# Reading a minibinder's interface, one side chain at a time

The surface this binder covers is a stretch of β-sheet, largely hydrophobic, bordered by arginines and loops. It belongs to a limonene-1,2-epoxide hydrolase domain-containing protein from Gammaproteobacteria.

Target sequence: MNHTSDELLLSRRRLLVAGGLGGALASGLAAAPALADDGTAVLKQSPLEAANAALVTRFCLAWNAKDVEQLMPYLADKLVYQMFEKRPDIIGLEEFRREIDPFLKDLARVEWDILRTCTIGQVVINERVDRFIARPGGRSMTFPIVGLFVVQNEKIALWRDYSLPGGKNQMQVEPAV

The starting binder, a helical miniprotein of 77 residues: MSFFEKIQDYFENGEDDEEYQEELVEEALDILEDDGASNKDKAEALAFLMVMSAAGALTEENGEMLEEFLEELEENQ

The two are predicted to dock like this:
């Protein structure tokens, strides 16, 4: 009954956020840096925070290749992946490959769109839409997601995906492309 | 119970409970305003508020507070 409203609400939310991005993308140079004081409004993202954000962005977009082996280099040996679904957490690389590889192989396409990324120290947060597109006659899934990633030693060590509450994610039969 | 553990409980058991949702939203906003909160706690609060915003679960006032915080982060990123 109300499942279609989640995608519409997310689309409206995305347009509002994208409107805020329009002015920032023209620049080839960052704004002038300033040394921090207690005012902090002009503080620049640290090189480490920028590297962490870039690493997570590459990881999320690597899902579009639909190949688990392209995901593995980003992940710490002792990865904890928590989805807040009624499924066990995924612990470590061996379990990640075992769970994710067959899932990806059954899909026609994977389309992850990142809407927003921010950092707080070693933590990267993104807002994205994860689309898992089935072969014709199958069931595709769309997950509006807020992801939280802890980066340690240039690897993702903790990954939490916050999905919409109340089963508001979308499942639909995908037509032929 | 940590804020993360409350969020986990909410998604497992409390998704239909509007009062619980509102309490967690207020707690998340308090965490973002707490200069003493850790980066991890602030990130967990921020992630929760962002998903509540996407779900249409924030009041206009709370949505404006979240957007102000996000804009401030983006200016510093």
């Amino acid at each position: 009954m109300n499942h279609t409203s989640d995608e519409l609400l997310l689309s409206r939310r995305r347009l509002l956020v994208a409107g805020g991005l329009g002015g920032a993308l023209a620049s080839g140079l960052a704004a002038a840096p300033a040394l921090a004081d207690d005012g902090t409004a002009v503080l620049k993202q640290s090189p480490l925070e920028a590297a962490n954000a870039a690493l997570v962005t590459r990881f999320c977009l690597a899902w579009n290749a639909k190949d688990v082996e392209q995901l593995m280099p980003y992940l710490a040996d002792k990865l904890v992946y928590q989805m807040f679904e009624k499924r066990p957490d995924i612990i470590g690389l061996e379990e990640f490959r075992r769970e994710i590889d067959p899932f990806l192989k059954d899909l026609a396409r994977v389309e992850w769109d990142i809407l927003r990324t921010c950092t707080i120290g070693q933590v990267v947060i993104n807002e994205r839409v994860d689309r898992f597109i089935a072969r014709p006659g199958g069931r595709s899934m769309t997950f509006p997601i807020v992801g939280l990633f802890v980066v340690q030693n240039e690897k993702i060590a903790l990954w939490r995906d916050y999905s919409l509450p109340g089963g508001k994610n979308q499942m639909q039969v995908e037509p032929a492309v | 119970m940590s804020f993360f553990e409350k969020i986990q409980d909410y998604f497992e058991n409390g998704e239909d409970d509007e009062e619980y949702q509102e309490e967690l939203v207020e707690e998340a906003l308090d965490i973002l305003e707490d200069d003493g909160a850790s980066n991890k706690d602030k990130a967990e609060a921020l992630a929760f508020l962002m998903v509540m915003s996407a779900a249409g679960a924030l009041t206009e006032e709370n949505g404006e507070m979240l957007e102000e915080f996000l804009e401030e982060l983006e200016e510093n990123q």

Every structure here is computed, and every verdict on binding is a prediction drawn from a modeled interface score, not a measurement.

Binder helix 1 lies against target F84, Y162 and P165, helix 3 crosses the sheet, and helix 4 reaches target R116. Mutations always belong to the binder. Each variant is built on the reference, the best design so far, and compared with it.

## Helices 1 and 3 against the loops and sheet

Binder F11 rests on target F84, Y162 and P165, so what does F11T do? It scores far below the reference. The threonine finds no steady partner, the binder shifts, and its F4, Q8 and Y10 lose contacts too. The ring probably helps seat helix 1 in this design.

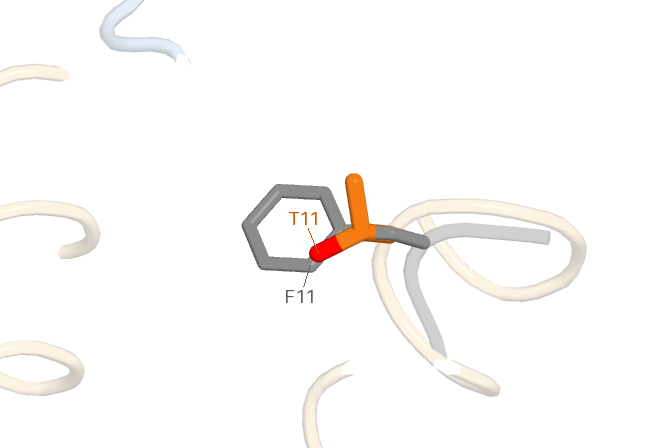
F11T, with the old side chain gray and the new one orange; target residues, blue in these close-ups, are too distant to appear here. Dashes in these pictures mark polar contacts in a single prediction; the discussion ignores those that don't recur across predictions.

Binder A55 touches target P165. How does the much larger side chain of A55W fare? The predicted effect is strongly negative. No reliable bound arrangement emerges, which suggests that an indole has too little room beside this loop.

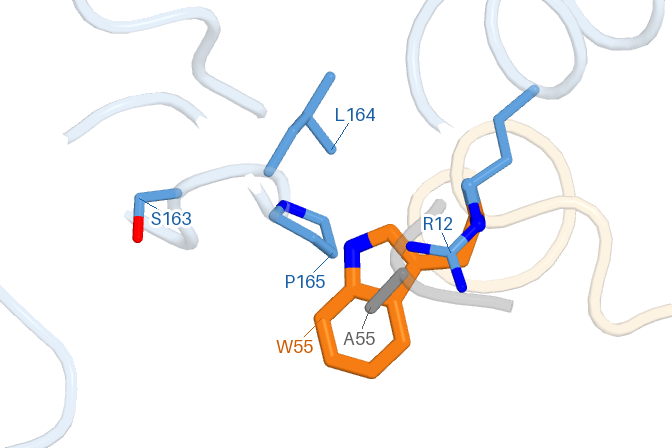
A55W beside target R12, S163, L164 and P165.

What about E44R, reversing a charge that sits against target L148 and pairs with target R160? It is predicted to diminish binding greatly, and the binder cannot be placed with confidence. Trading a salt bridge for two adjacent positive charges is the likely cause.

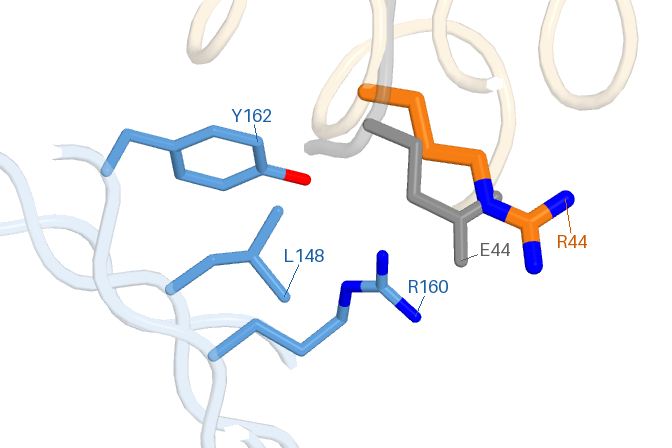
E44R with target L148, R160 and Y162.

Binder N39 touches target I120, binder M52 touches target P165, and F11 has its three ring-bearing partners. What follows from F11V/N39F/M52F? The variant is far inferior by the score and has no convincing placement. Either the lost ring or the added bulk could be responsible.

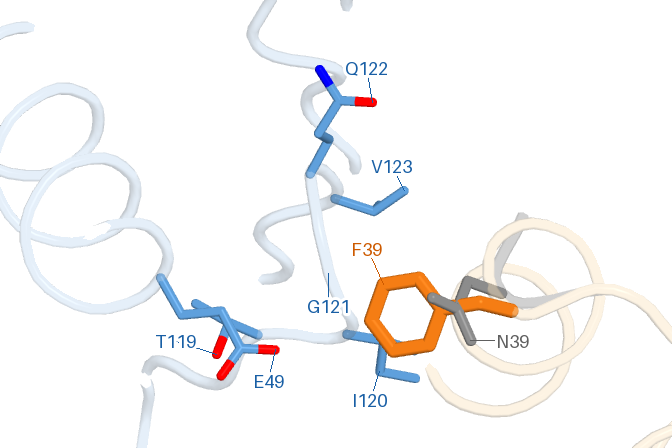
N39F near target T119, I120, Q122 and V123.

## Helix 4 and the arginines

Binder E67 forms salt bridges with target R13 and R116. Where does E67W leave the design? Far below the reference by the score. The tryptophan only grazes R116, and as the binder moves, its distant F4, V-shaped footing on the target is disturbed: F4 and Q8 leave target F84, and I7 leaves target Y162. A bulky, neutral ring seems a poor match for this charged edge.

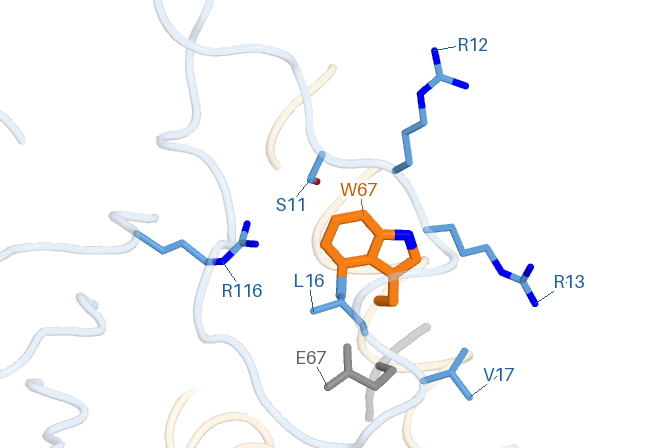
E67W among target R12, R13, L16 and R116.

Target R116 also lies against binder L70 and pairs with binder E74. What if F11L/L70F/E74T changes both, along with the ring on target F84, Y162 and P165? The predicted effect is sharply negative. F70 reaches target R116 and C118, but T74 loses the salt bridge and L11 keeps only P165. Both losses may matter, though neither is isolated.

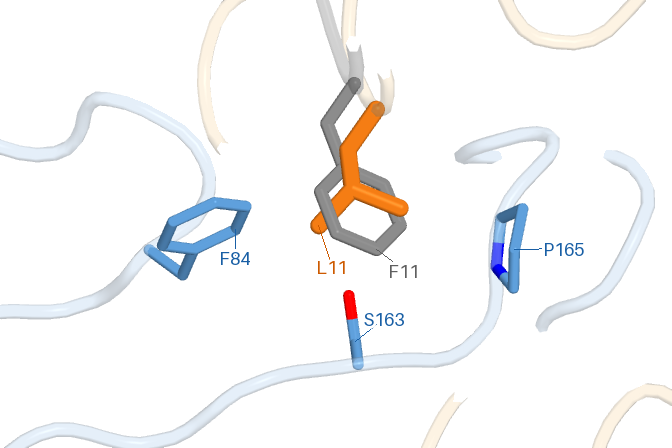
F11L with target F84, S163 and P165.

And E67Y, putting a phenol where glutamate bridges the two target arginines? It scores below the reference, still the starting design. The tyrosine holds no lasting contact. As with tryptophan, the cost could come from added bulk, lost charge or both.

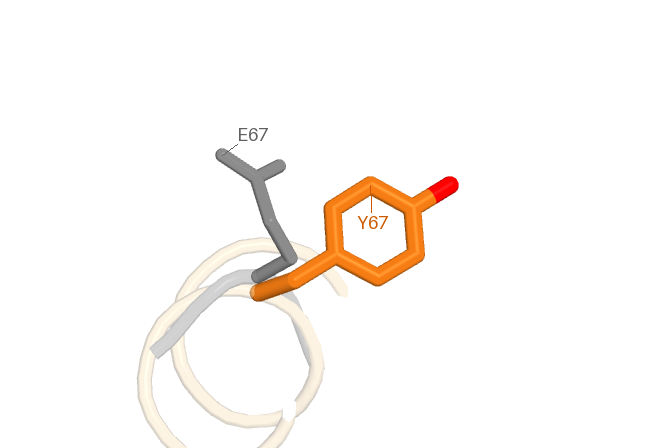
E67Y, with no target residue near enough to draw.

## Around target F84, Y162 and P165

Binder I7 leans on target Y162. Does removing one carbon, through I7V, matter? It is predicted to boost binding, and this variant becomes the reference. V7 touches both target F84 and Y162, while binder F11 lets go of Y162. The shorter side chain may let helix 1 settle more comfortably.

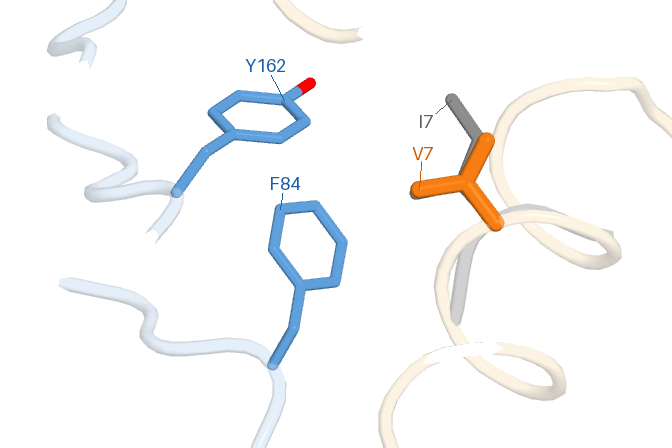
I7V beside target F84 and Y162.

Binder V51 nestles among target V146, Y162, S163 and L164, so what comes of V51F? It scores far below the reference, with no dependable complex. The space is probably too tight for a phenyl ring.

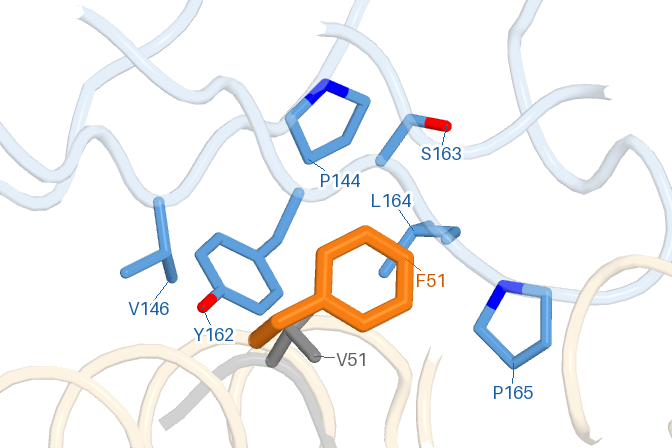
V51F among target V146, Y162, S163 and L164.

What does Y10F do by removing the hydroxyl from a ring that lies on target P165? The predicted effect is negative. The binder shifts, and F10 merely brushes the proline. No hydrogen bond to the target is seen for Y10, so the contacts leave the hydroxyl's role unexplained.

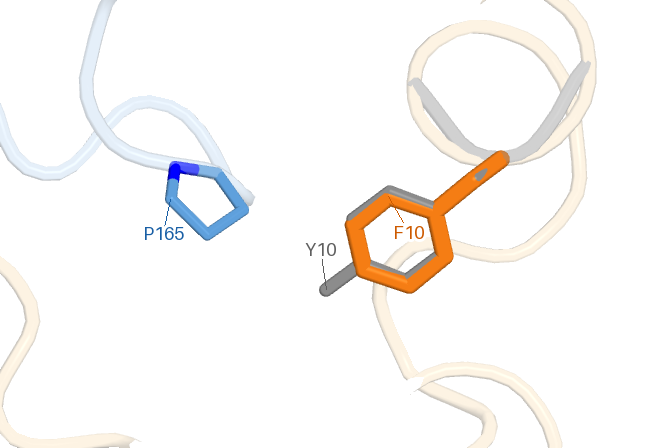
Y10F next to target P165.

Binder F11 now covers target F84 and P165, A43 meets target V123 and I125, and L70 meets target R116. How does F11E/A43G/L70I compare? It scores about level, and the reference stands. E11 sits near the like-charged target E85, G43 skims the sheet, and I70 retains R116. Helix 1 loses contacts, but binder N39, K42 and A54 gain them with target Q122, I120 and L164, respectively, perhaps offsetting the missing ring.

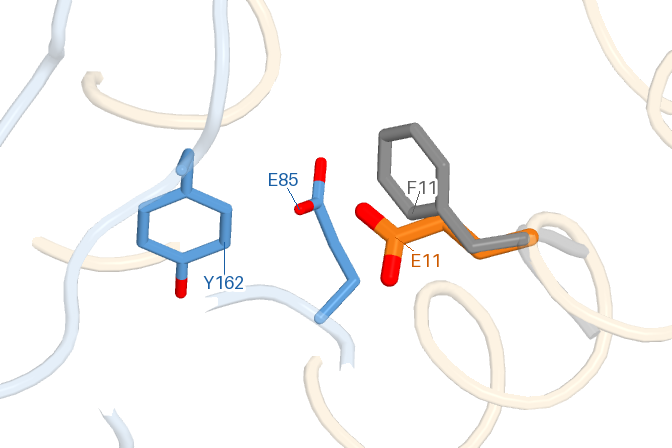
F11E with target E85 and Y162.

Binder F4 touches target F84 and R160, Q8 touches target F84, and N76 touches target K44. What is the effect of F4I/Q8D/N76E? It is predicted to diminish binding severely. I4 keeps only R160, and E76 hardly reaches K44. D8 gains a salt bridge to R160 while binder E44 loses its own. Competition for that arginine and weaker packing on F84 are plausible reasons.

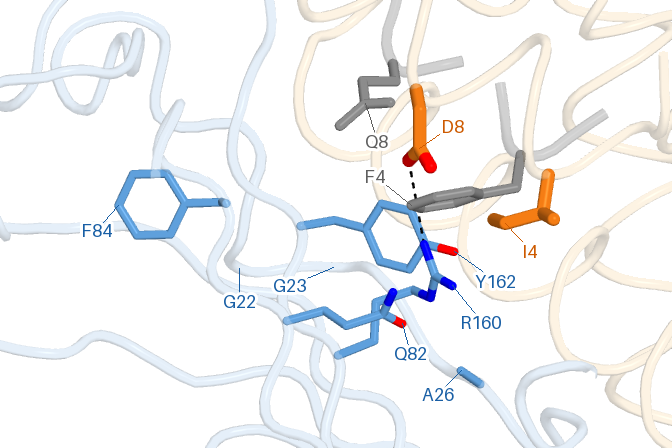
F4I and Q8D near target Q82, F84, R160 and Y162.

What of F11Y/E15Q/V51A, which alters the ring on target F84 and P165, a glutamate on target P165 and G166, and the enclosed valine? The variant is superior by the score, and all three mutations join the reference. Y11 contacts target F84 and Y162 and hydrogen-bonds to the backbone of target S163. Q15 stays on P165, A51 touches only target V146, and binder A47 and A54 gain contacts. The new hydrogen bond and reduced bulk may cooperate, but the credit cannot be divided.

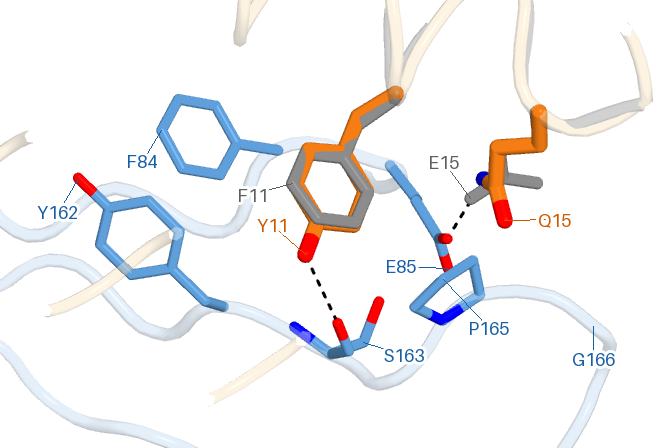
F11Y and E15Q with target F84, Y162, S163, P165 and G166.

## The rim of the interface

Binder K40 has no steady contact now, though it lies near target R160 in the starting design. What does K40L change? The predicted effect is positive, and the mutation is carried forward. L40 lightly touches target V123, L148, V150 and R160 as contacts along helix 3 rearrange. Removing a positive charge near the arginine may count for more than this light packing.

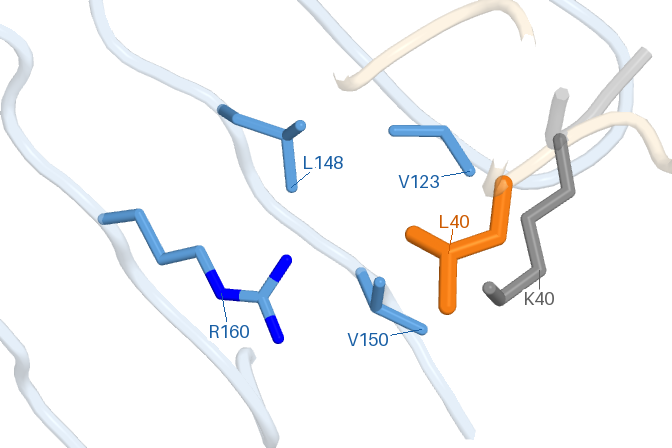
K40L facing target V123, L148, V150 and R160.

By now binder E67 only grazes target R116. What happens when E67G removes its side chain? Predicted binding is essentially unchanged, so the reference keeps E67. Glycine makes no stable contact, and the glutamate apparently contributes little in this arrangement.

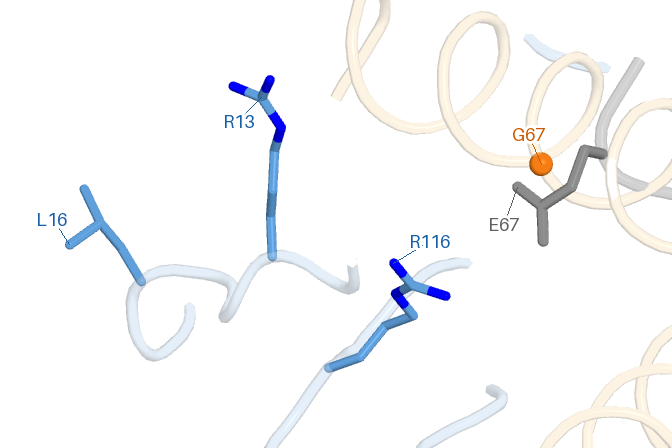
E67G near target R13, L16 and R116.

Binder Q8 still rests on target F84, so how does Q8S score? About even with the reference, and it is not adopted. Serine also touches F84, suggesting that this contact does not require a long side chain.

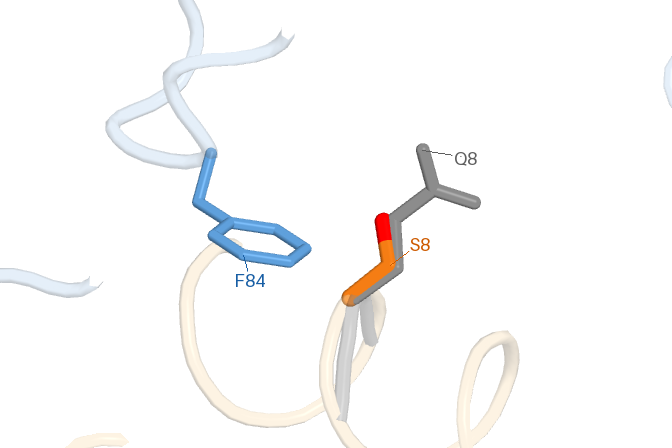
Q8S beside target F84.

## The whole interface

The best design carries I7V/F11Y/E15Q/K40L/V51A. It scores far above the start, and its interface is modeled with confidence.

Its sequence: MSFFEKVQDYYENGQDDEEYQEELVEEALDILEDDGASNLDKAEALAFLMAMSAAGALTEENGEMLEEFLEELEENQ

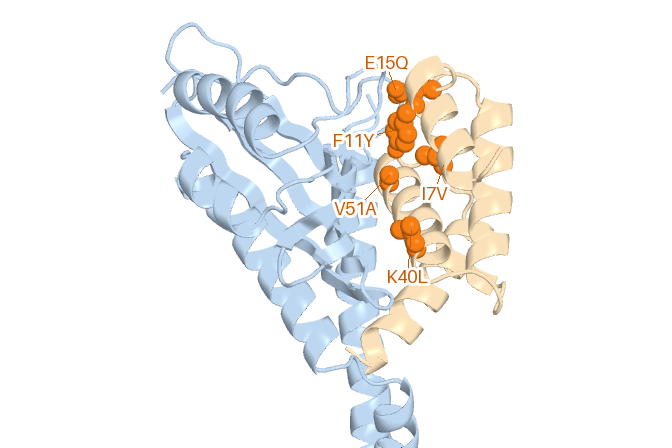
The final complex, with the target pale blue, the binder pale orange and the side chains that differ from the start as orange spheres.

What, then, does this target want? Against its F84, Y162 and P165, the predictions favor a helix with aromatics at binder positions 4, 10 and 11 and a compact valine at 7. Tyrosine is preferred to phenylalanine at 10, and at 11 it can reach the target backbone. Across the sheet, the favored design sets small residues at 43, 47, 51 and 55, with binder L46 and M50 covering target I125. It keeps acids at 44 and 74 for target R160 and R116, and a neutral leucine at 40.

Serine at 8 and glycine at 67 are tolerated in the final setting. The predictions argue against large aromatics at 51, 55 or 67, against swapping the ring at 11 for threonine alone, and against positive charge facing target R160.